The site on this target is a mostly greasy groove. Leucines, valines and isoleucines from several helices and a strand line it, while acidic, amide and histidine side chains sit among them or at the rim. A binder has to fill the groove with nonpolar side chains of the right shape, yet still offer a polar or charged partner wherever the target shows one. Charge buried against the greasy parts is costly, and so is a polar group left without a partner.

The target was a DNA-binding transcriptional regulator of the HxlR family, from bacteria. The binder was a 76-residue minibinder whose first two helices made most of the contacts. All structures and binding effects in these notes are computed predictions; none was measured.

Target sequence: MVRFGELRKQLPEITPKMLTQQLRELESDGLITRTVYAEVPPKVEYRLSELGSTLGPVLDQLAVWGVAHHEAIVRQLAQP

Starting binder, the first incumbent: MSLVKKYHKFFKYLGAWLERIVARSEDLDEESKEEIKKLINALTVKMMIMAVLWQVEVGEIDESDEEELERLLEAQ

Folding the sequences together gives this model.
Amino acid sequence: MVRFGELRKQLPEITPKMLTQQLRELESDGLITRTVYAEVPPKVEYRLSELGSTLGPVLDQLAVWGVAHHEAIVRQLAQP
Amino acid sequence: MSLVKKYHKFFKYLGAWLERIVARSEDLDEESKEEIKKLINALTVKMMIMAVLWQVEVGEIDESDEEELERLLEAQ
């Protein structure tokens, strides 16, 4: 479970407005769950849904590939 | 480099590649190209969010990572 503030710390280049919008869409698409705890102030937490968690291994493979080929990828994408 | 930064860097490169594909299209007008670029950015952000949540989920077995997250949240 992750709170909005922690997501902002992990993703500092993303504006709060953009982050909020994408979280709403991910929830609507059933890829994450949003939990609101009735306390003062209210606590809101996010986590991957069961469906969203199936994407985890795919994300791991993309990270492995990106690390292995970082310099080559950057060079190719810089070409016109 | 932290794992989150590795995801961010990769998805930015993938996004840039997709933007090159869009820019090369002769069948899309400029308005359509601009709308597709917005969707590429939105997808990148979504993938980054899911990557962060995935790393916390797999790291929730690691007590040190969980305790550090709790301290950071409480300090806010």

Each mutant below was built on the incumbent, the best design so far, and compared with it.

### Mutant 1: Y13F, K46F, M47R, L72Q

This mutant combined Y13F in helix 1, K46F and M47R in helix 2, and L72Q in helix 3. It was expected to hurt badly, and the starting binder remained the incumbent. There, Y13 lay against the target's H70, I73, V74 and L77, while K46 formed a salt bridge with the target's E25 and an H-bond with its Q22. M47 made only slight contact with L59, and L72 made none that lasted. The model found no reliable placement for the mutant, so its new contacts cannot be read. Losing the lysine's charge opposite E25 may have contributed, but four edits came together and the blame cannot be divided.

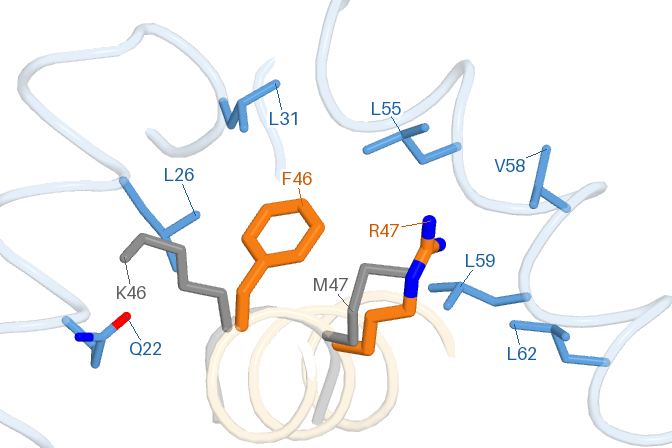
Close-up of K46F and M47R, with the old side chains gray, the new ones orange and the target's residues blue, including Q22, L26, L59 and L62. Dashes in these pictures mark polar contacts in a single prediction; the text counts only contacts that most of the models share.

### Mutant 2: Y13F, W17R, K46H, M48L

Here the edits were Y13F and W17R in helix 1, with K46H and M48L in helix 2. Computed binding went down sharply, so the incumbent stayed. In it, W17 sat against the target's L77 and M48 against L11, with Y13 and K46 placed as before. Again the model gave no dependable pose. An arginine in place of a tryptophan beside a leucine is a plausible burden, though this mutant could not isolate it. Y13F and a replacement of K46 had now appeared in both of these mutants, always in company.

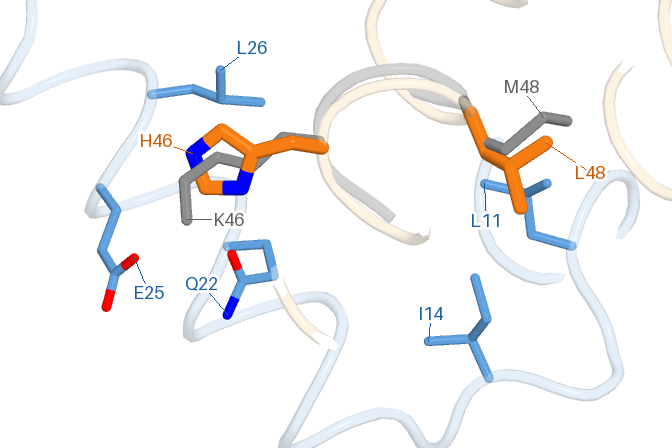
Close-up of K46H and M48L, with the target's L11, I14, Q22, E25 and L26.

### Mutant 3: W17M, M48Q

W17M in helix 1 was paired with M48Q in helix 2. The pair was expected to help, and this mutant became the incumbent. M17 kept the contact with the target's L77 and added one with W65, while Q48 still lay against L11. Elsewhere, Y7 gained contact with D60, A16 with L77 and M47 with L59, but H8 lost E13 and K9 lost H70. A slim, flexible, nonpolar methionine probably suited this greasy patch, though the share owed to M48Q is unknown.

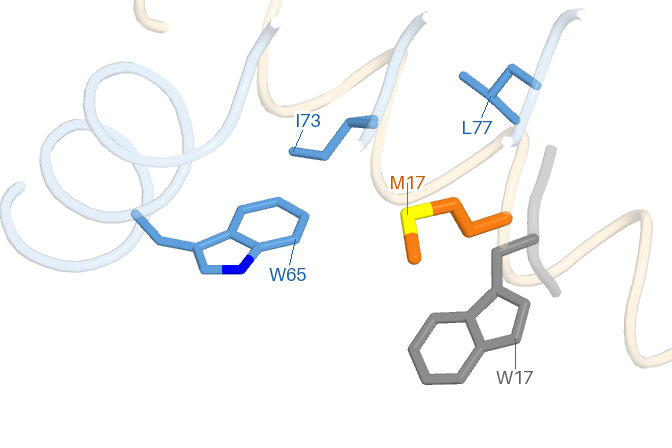
Close-up of W17M, with the target's W65, I73 and L77.

### Mutant 4: W54N

W54N was a single edit in helix 2. Computed binding held about level, and the incumbent was kept. W54 had rested on the target's L48, G56 and P57, with H-bonds to D60 and to the backbone of G56. N54 kept only L48 and the H-bond to D60, and the neighboring E57 lost its H-bond to S53. The contacts alone do not explain why so much could go at so little predicted cost.

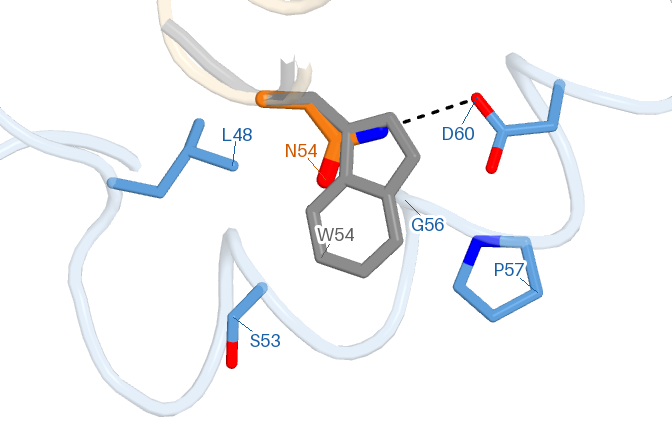
Close-up of W54N, with the target's L48, S53, G56, P57 and D60.

### Mutant 5: F10Y

F10Y, in helix 1, was made alone. It was expected to help, and the mutant took over as incumbent. F10 had sat against the target's A63, G66 and V67. Y10 kept G66 and V67, gave up A63, and reached H70 with both a packing contact and an H-bond. Y7 lost its contact with L59 along the way. The likely reason is that tyrosine kept the aromatic ring and added a hydroxyl that could pair with a polar neighbor.

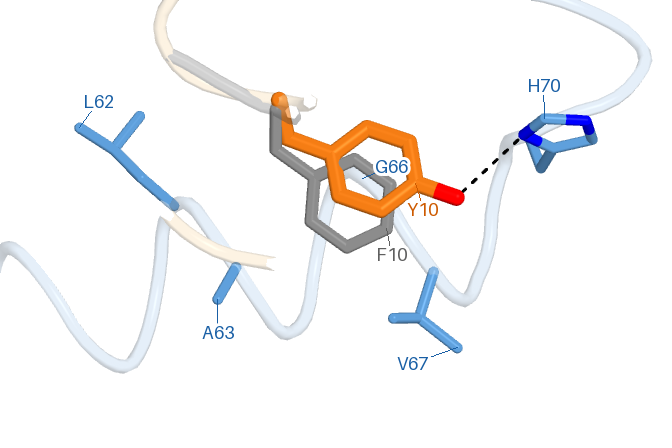
Close-up of F10Y, with the target's L62, A63, G66, V67 and H70.

### Mutant 6: H8K, Y13L

H8K and Y13L both fell in helix 1. Computed binding went down, and the incumbent was unchanged. K8 kept H8's contact with the target's L11 and added an H-bond to the backbone of Q10. L13 held on to I73 and gained H70, but lost V74 and L77. M17 and R20 picked up contacts, while Y10 lost its H-bond to H70, Y7 lost D60 and A16 lost L77. Those losses may outweigh the gains, but the two edits cannot be separated here.

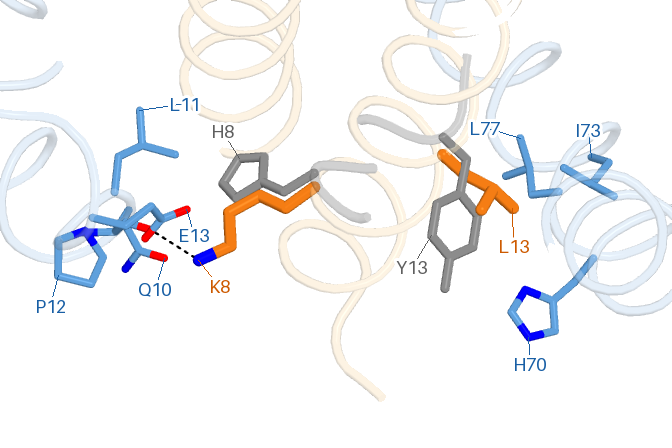
Close-up of Y13L and H8K, with the target's Q10, L11, P12, E13, H70, I73 and L77.

### Mutant 7: Y7K, A16K, R20Q, M50I

Three edits, Y7K, A16K and R20Q, lay in helix 1, and M50I lay in helix 2. Together they were expected to help, and this mutant became the incumbent. Y7 had H-bonded to the target's D60; K7 formed a salt bridge with it and still touched A63. K16 stayed against L77, as A16 had. Q20 also lay against L77, but R20's H-bonds to the backbone of Q76 and Q79 were gone. I50 kept L48 and L55, gained L59, and lost L26 and L31. Opposite charges at K7 and D60 offer a sensible partial reason, but the gain belongs to the set.

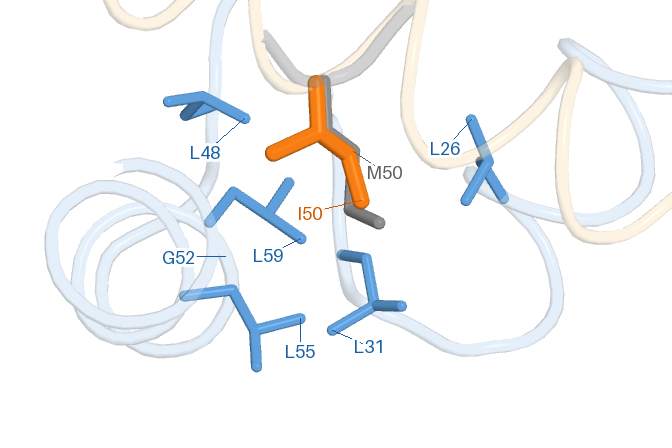
Close-up of M50I, with the target's L26, L31, L48, G52, L55 and L59.

### Mutant 8: H8I, L53I

H8I in helix 1 came with L53I in helix 2. Predicted binding was essentially unchanged, and the incumbent stayed. H8 had only grazed the target's Q10 and L11, and I8 did little more than brush L11. I53 kept V2, R47 and L48 but lost Y46. Leucine and isoleucine are similar in size and greasiness, which probably explains why the second swap was tolerated.

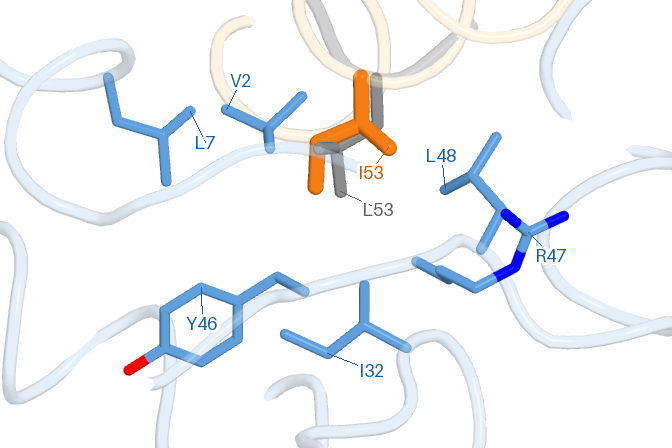
Close-up of L53I, with the target's V2, L7, I32, Y46, R47 and L48.

### Mutant 9: S32E

S32E, near the start of helix 2, was tested alone. It left computed binding about where it was, so the incumbent held. Neither S32 nor E32 had a lasting contact with the target. With no partner in reach, the added negative charge had little to act on.

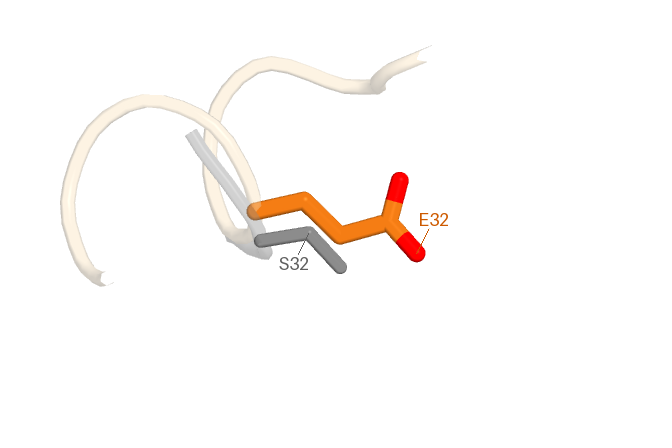
Close-up of S32E, where no target residue is close enough to be drawn.

### Mutant 10: L3M

L3M, near the start of helix 1, was also a lone edit. The prediction barely moved, and the incumbent was retained. Neither side chain touched the target steadily. L73, in helix 3, lost its contact with the target's V64, with no clear effect on the outcome. Swapping one nonpolar side chain for another away from the interface would be expected to matter little.

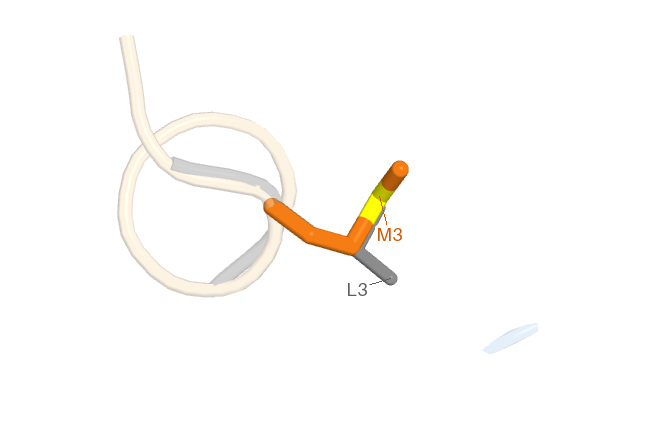
Close-up of L3M, where no target residue is close enough to be drawn.

### Mutant 11: Y10S, K16R

Both edits, Y10S and K16R, were in helix 1. The mutant was expected to hurt, and the incumbent stood. Y10 had rested on the target's G66 and V67 and H-bonded to H70. S10 instead touched A63 and G66 and H-bonded to the backbone of A63 and V67. R16 kept K16's contact with L77. W54 also lost its H-bond to D60, and I50 lost L55. Serine is small and has no ring, so the lost aromatic surface is a likely cause, although K16R was not tested apart from it.

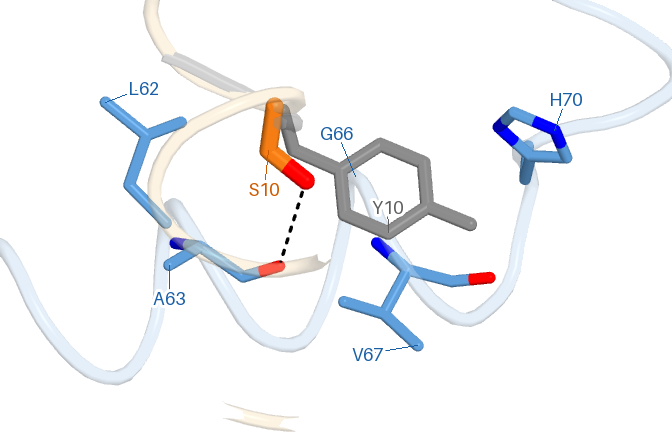
Close-up of Y10S, with the target's L62, A63, G66, V67 and H70.

### Mutant 12: L14R

L14R was a single edit in helix 1. Computed binding dropped steeply, and the incumbent remained. L14 had sat against the target's L62, whereas R14 made only a faint contact with I73. Y10 lost its H-bond to H70, Y13 lost L77 and M47 lost L59. The probable reason is that a long, charged side chain fits poorly where a leucine had met another leucine.

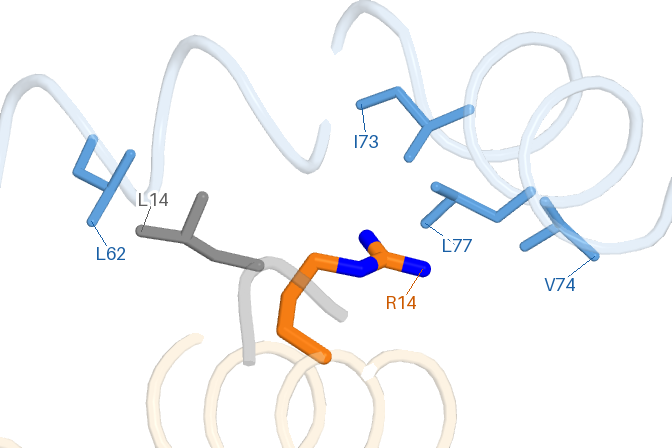
Close-up of L14R, with the target's L62, I73, V74 and L77.

### Mutant 13: L72A

L72A, in helix 3, stood alone. Predicted binding stayed roughly the same, as did the incumbent. L72 had touched the target's V64, and A72 had no steady contact. L73 lost V64 too, while V52 gained L11. Alanine is too small to replace leucine's contact, yet the prediction suggests that this contact carried little weight.

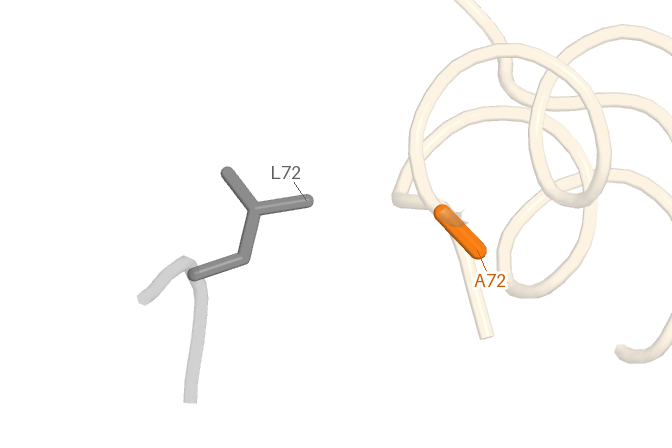
Close-up of L72A, with the old binder laid onto the new pose and no target residue close enough to be drawn.

### Mutant 14: L69F

L69F was another lone edit in helix 3. It made no real difference to computed binding, and the incumbent was kept. L69 had rested on the target's V67, but F69 found no lasting contact. The larger ring brought no visible gain, and the lost contact seems to have been a minor one.

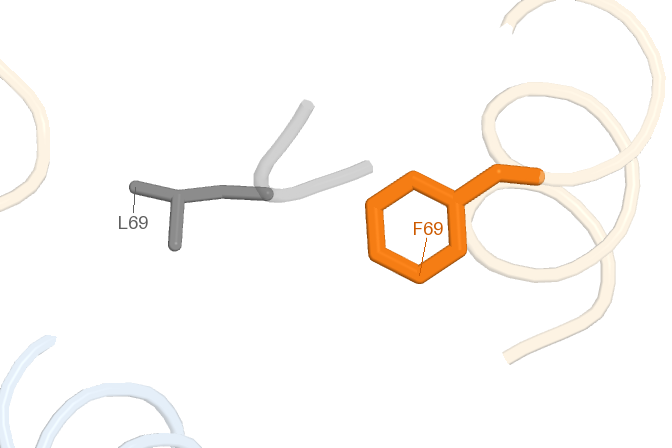
Close-up of L69F, with the old binder laid onto the new pose and no target residue close enough to be drawn.

### Mutant 15: F11L, L53I

F11L in helix 1 was joined with L53I in helix 2. Computed binding was nearly level, leaving the incumbent in place. L11 kept both of F11's contacts, with the target's L59 and L62. I53 again held V2, R47 and L48 without Y46. K7 gained L59 but lost A63, and L14 lost L62. Both edits kept a nonpolar side chain against nonpolar neighbors, which probably limited their effect.

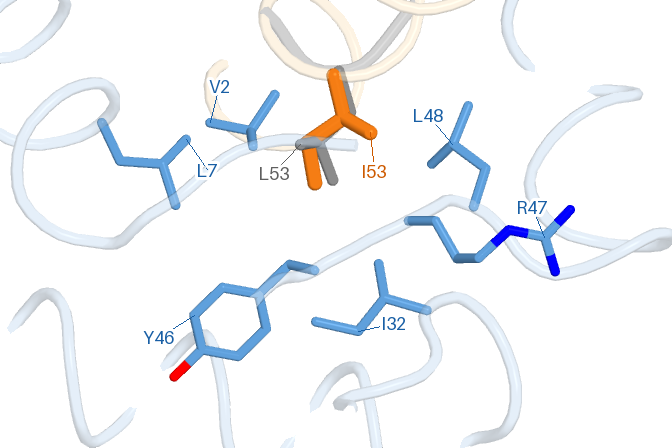
Close-up of L53I, with the target's V2, L7, I32, Y46, R47 and L48.

### Mutant 16: F11L, Y13L

F11L and Y13L both changed helix 1. Predicted binding was much the same, and the incumbent was not replaced. L11 again kept the target's L59 and L62. L13 kept I73 and L77 but lost V74. Leucine preserved most of the greasy contact at both positions, a likely reason for the small effect. Y13L had also been part of mutant 6, which was expected to hurt, so that earlier drop cannot simply be charged to it.

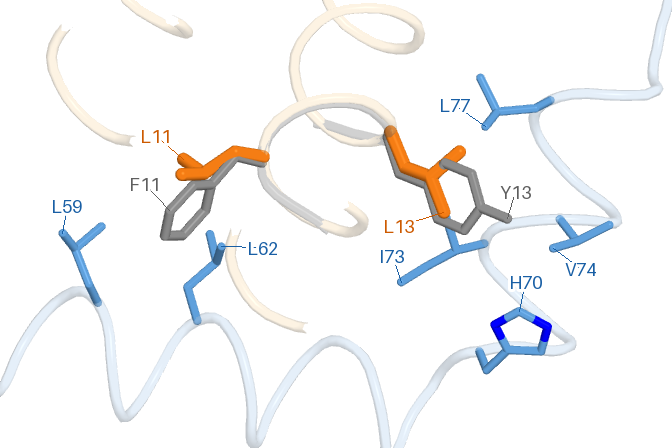
Close-up of Y13L and F11L, with the target's L59, L62, H70, I73, V74 and L77.

### The best design and its lessons

The overall best was mutant 7, which carried W17M, M48Q, F10Y, Y7K, A16K, R20Q and M50I. It was predicted to bind far better than the starting design.

Final binder: MSLVKKKHKYFKYLGKMLEQIVARSEDLDEESKEEIKKLINALTVKMQIIAVLWQVEVGEIDESDEEELERLLEAQ

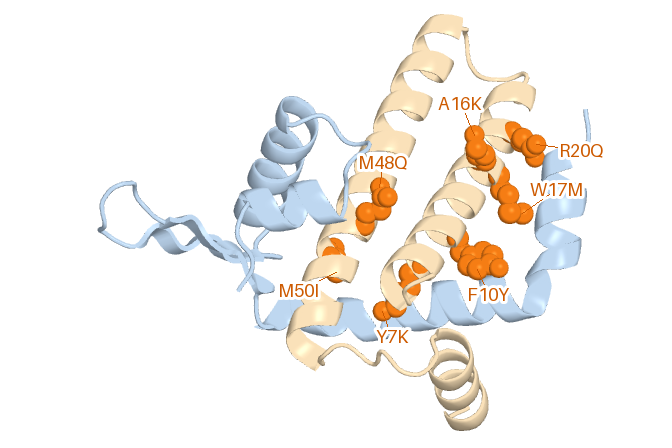
The whole final complex, with the target pale blue, the binder pale orange and the side chains that differ from the start shown as orange spheres.

The predictions favor a binder with two greasy helix faces and a few well-placed polar groups. In helix 1, position 14 needs a nonpolar side chain such as leucine; arginine there, tested alone, was among the most harmful edits. Position 10 favors an aromatic ring that also carries a polar group, as tyrosine does beside the target's G66, V67 and H70. Phenylalanine was predicted to be weaker, and serine did poorly, though alongside K16R. Position 11 can be phenylalanine or leucine against L59 and L62.

Position 17 appears to suit methionine near L77, and position 7 a lysine facing D60, but both arrived with other edits. Position 13 remains unsettled: leucine was tolerated in one pair and present in a worse one, and phenylalanine appeared only in failing groups.

In helix 2, V45, I49, I50, V52 and L53 supply the nonpolar contacts. Isoleucine was tolerated at 53 in two pairs, while 45, 49 and 52 were never varied. K46 pairs with the target's E25 and Q22, and keeping it is prudent, since both mutants that replaced it fell sharply, though never through that edit alone. W54 looks less essential than its many contacts suggest.

Above all, the predictions advise against putting charge into the leucine-lined groove. They also suggest expecting little from single edits at positions 3, 32, 69 and 72, where contact with the target was slight or absent.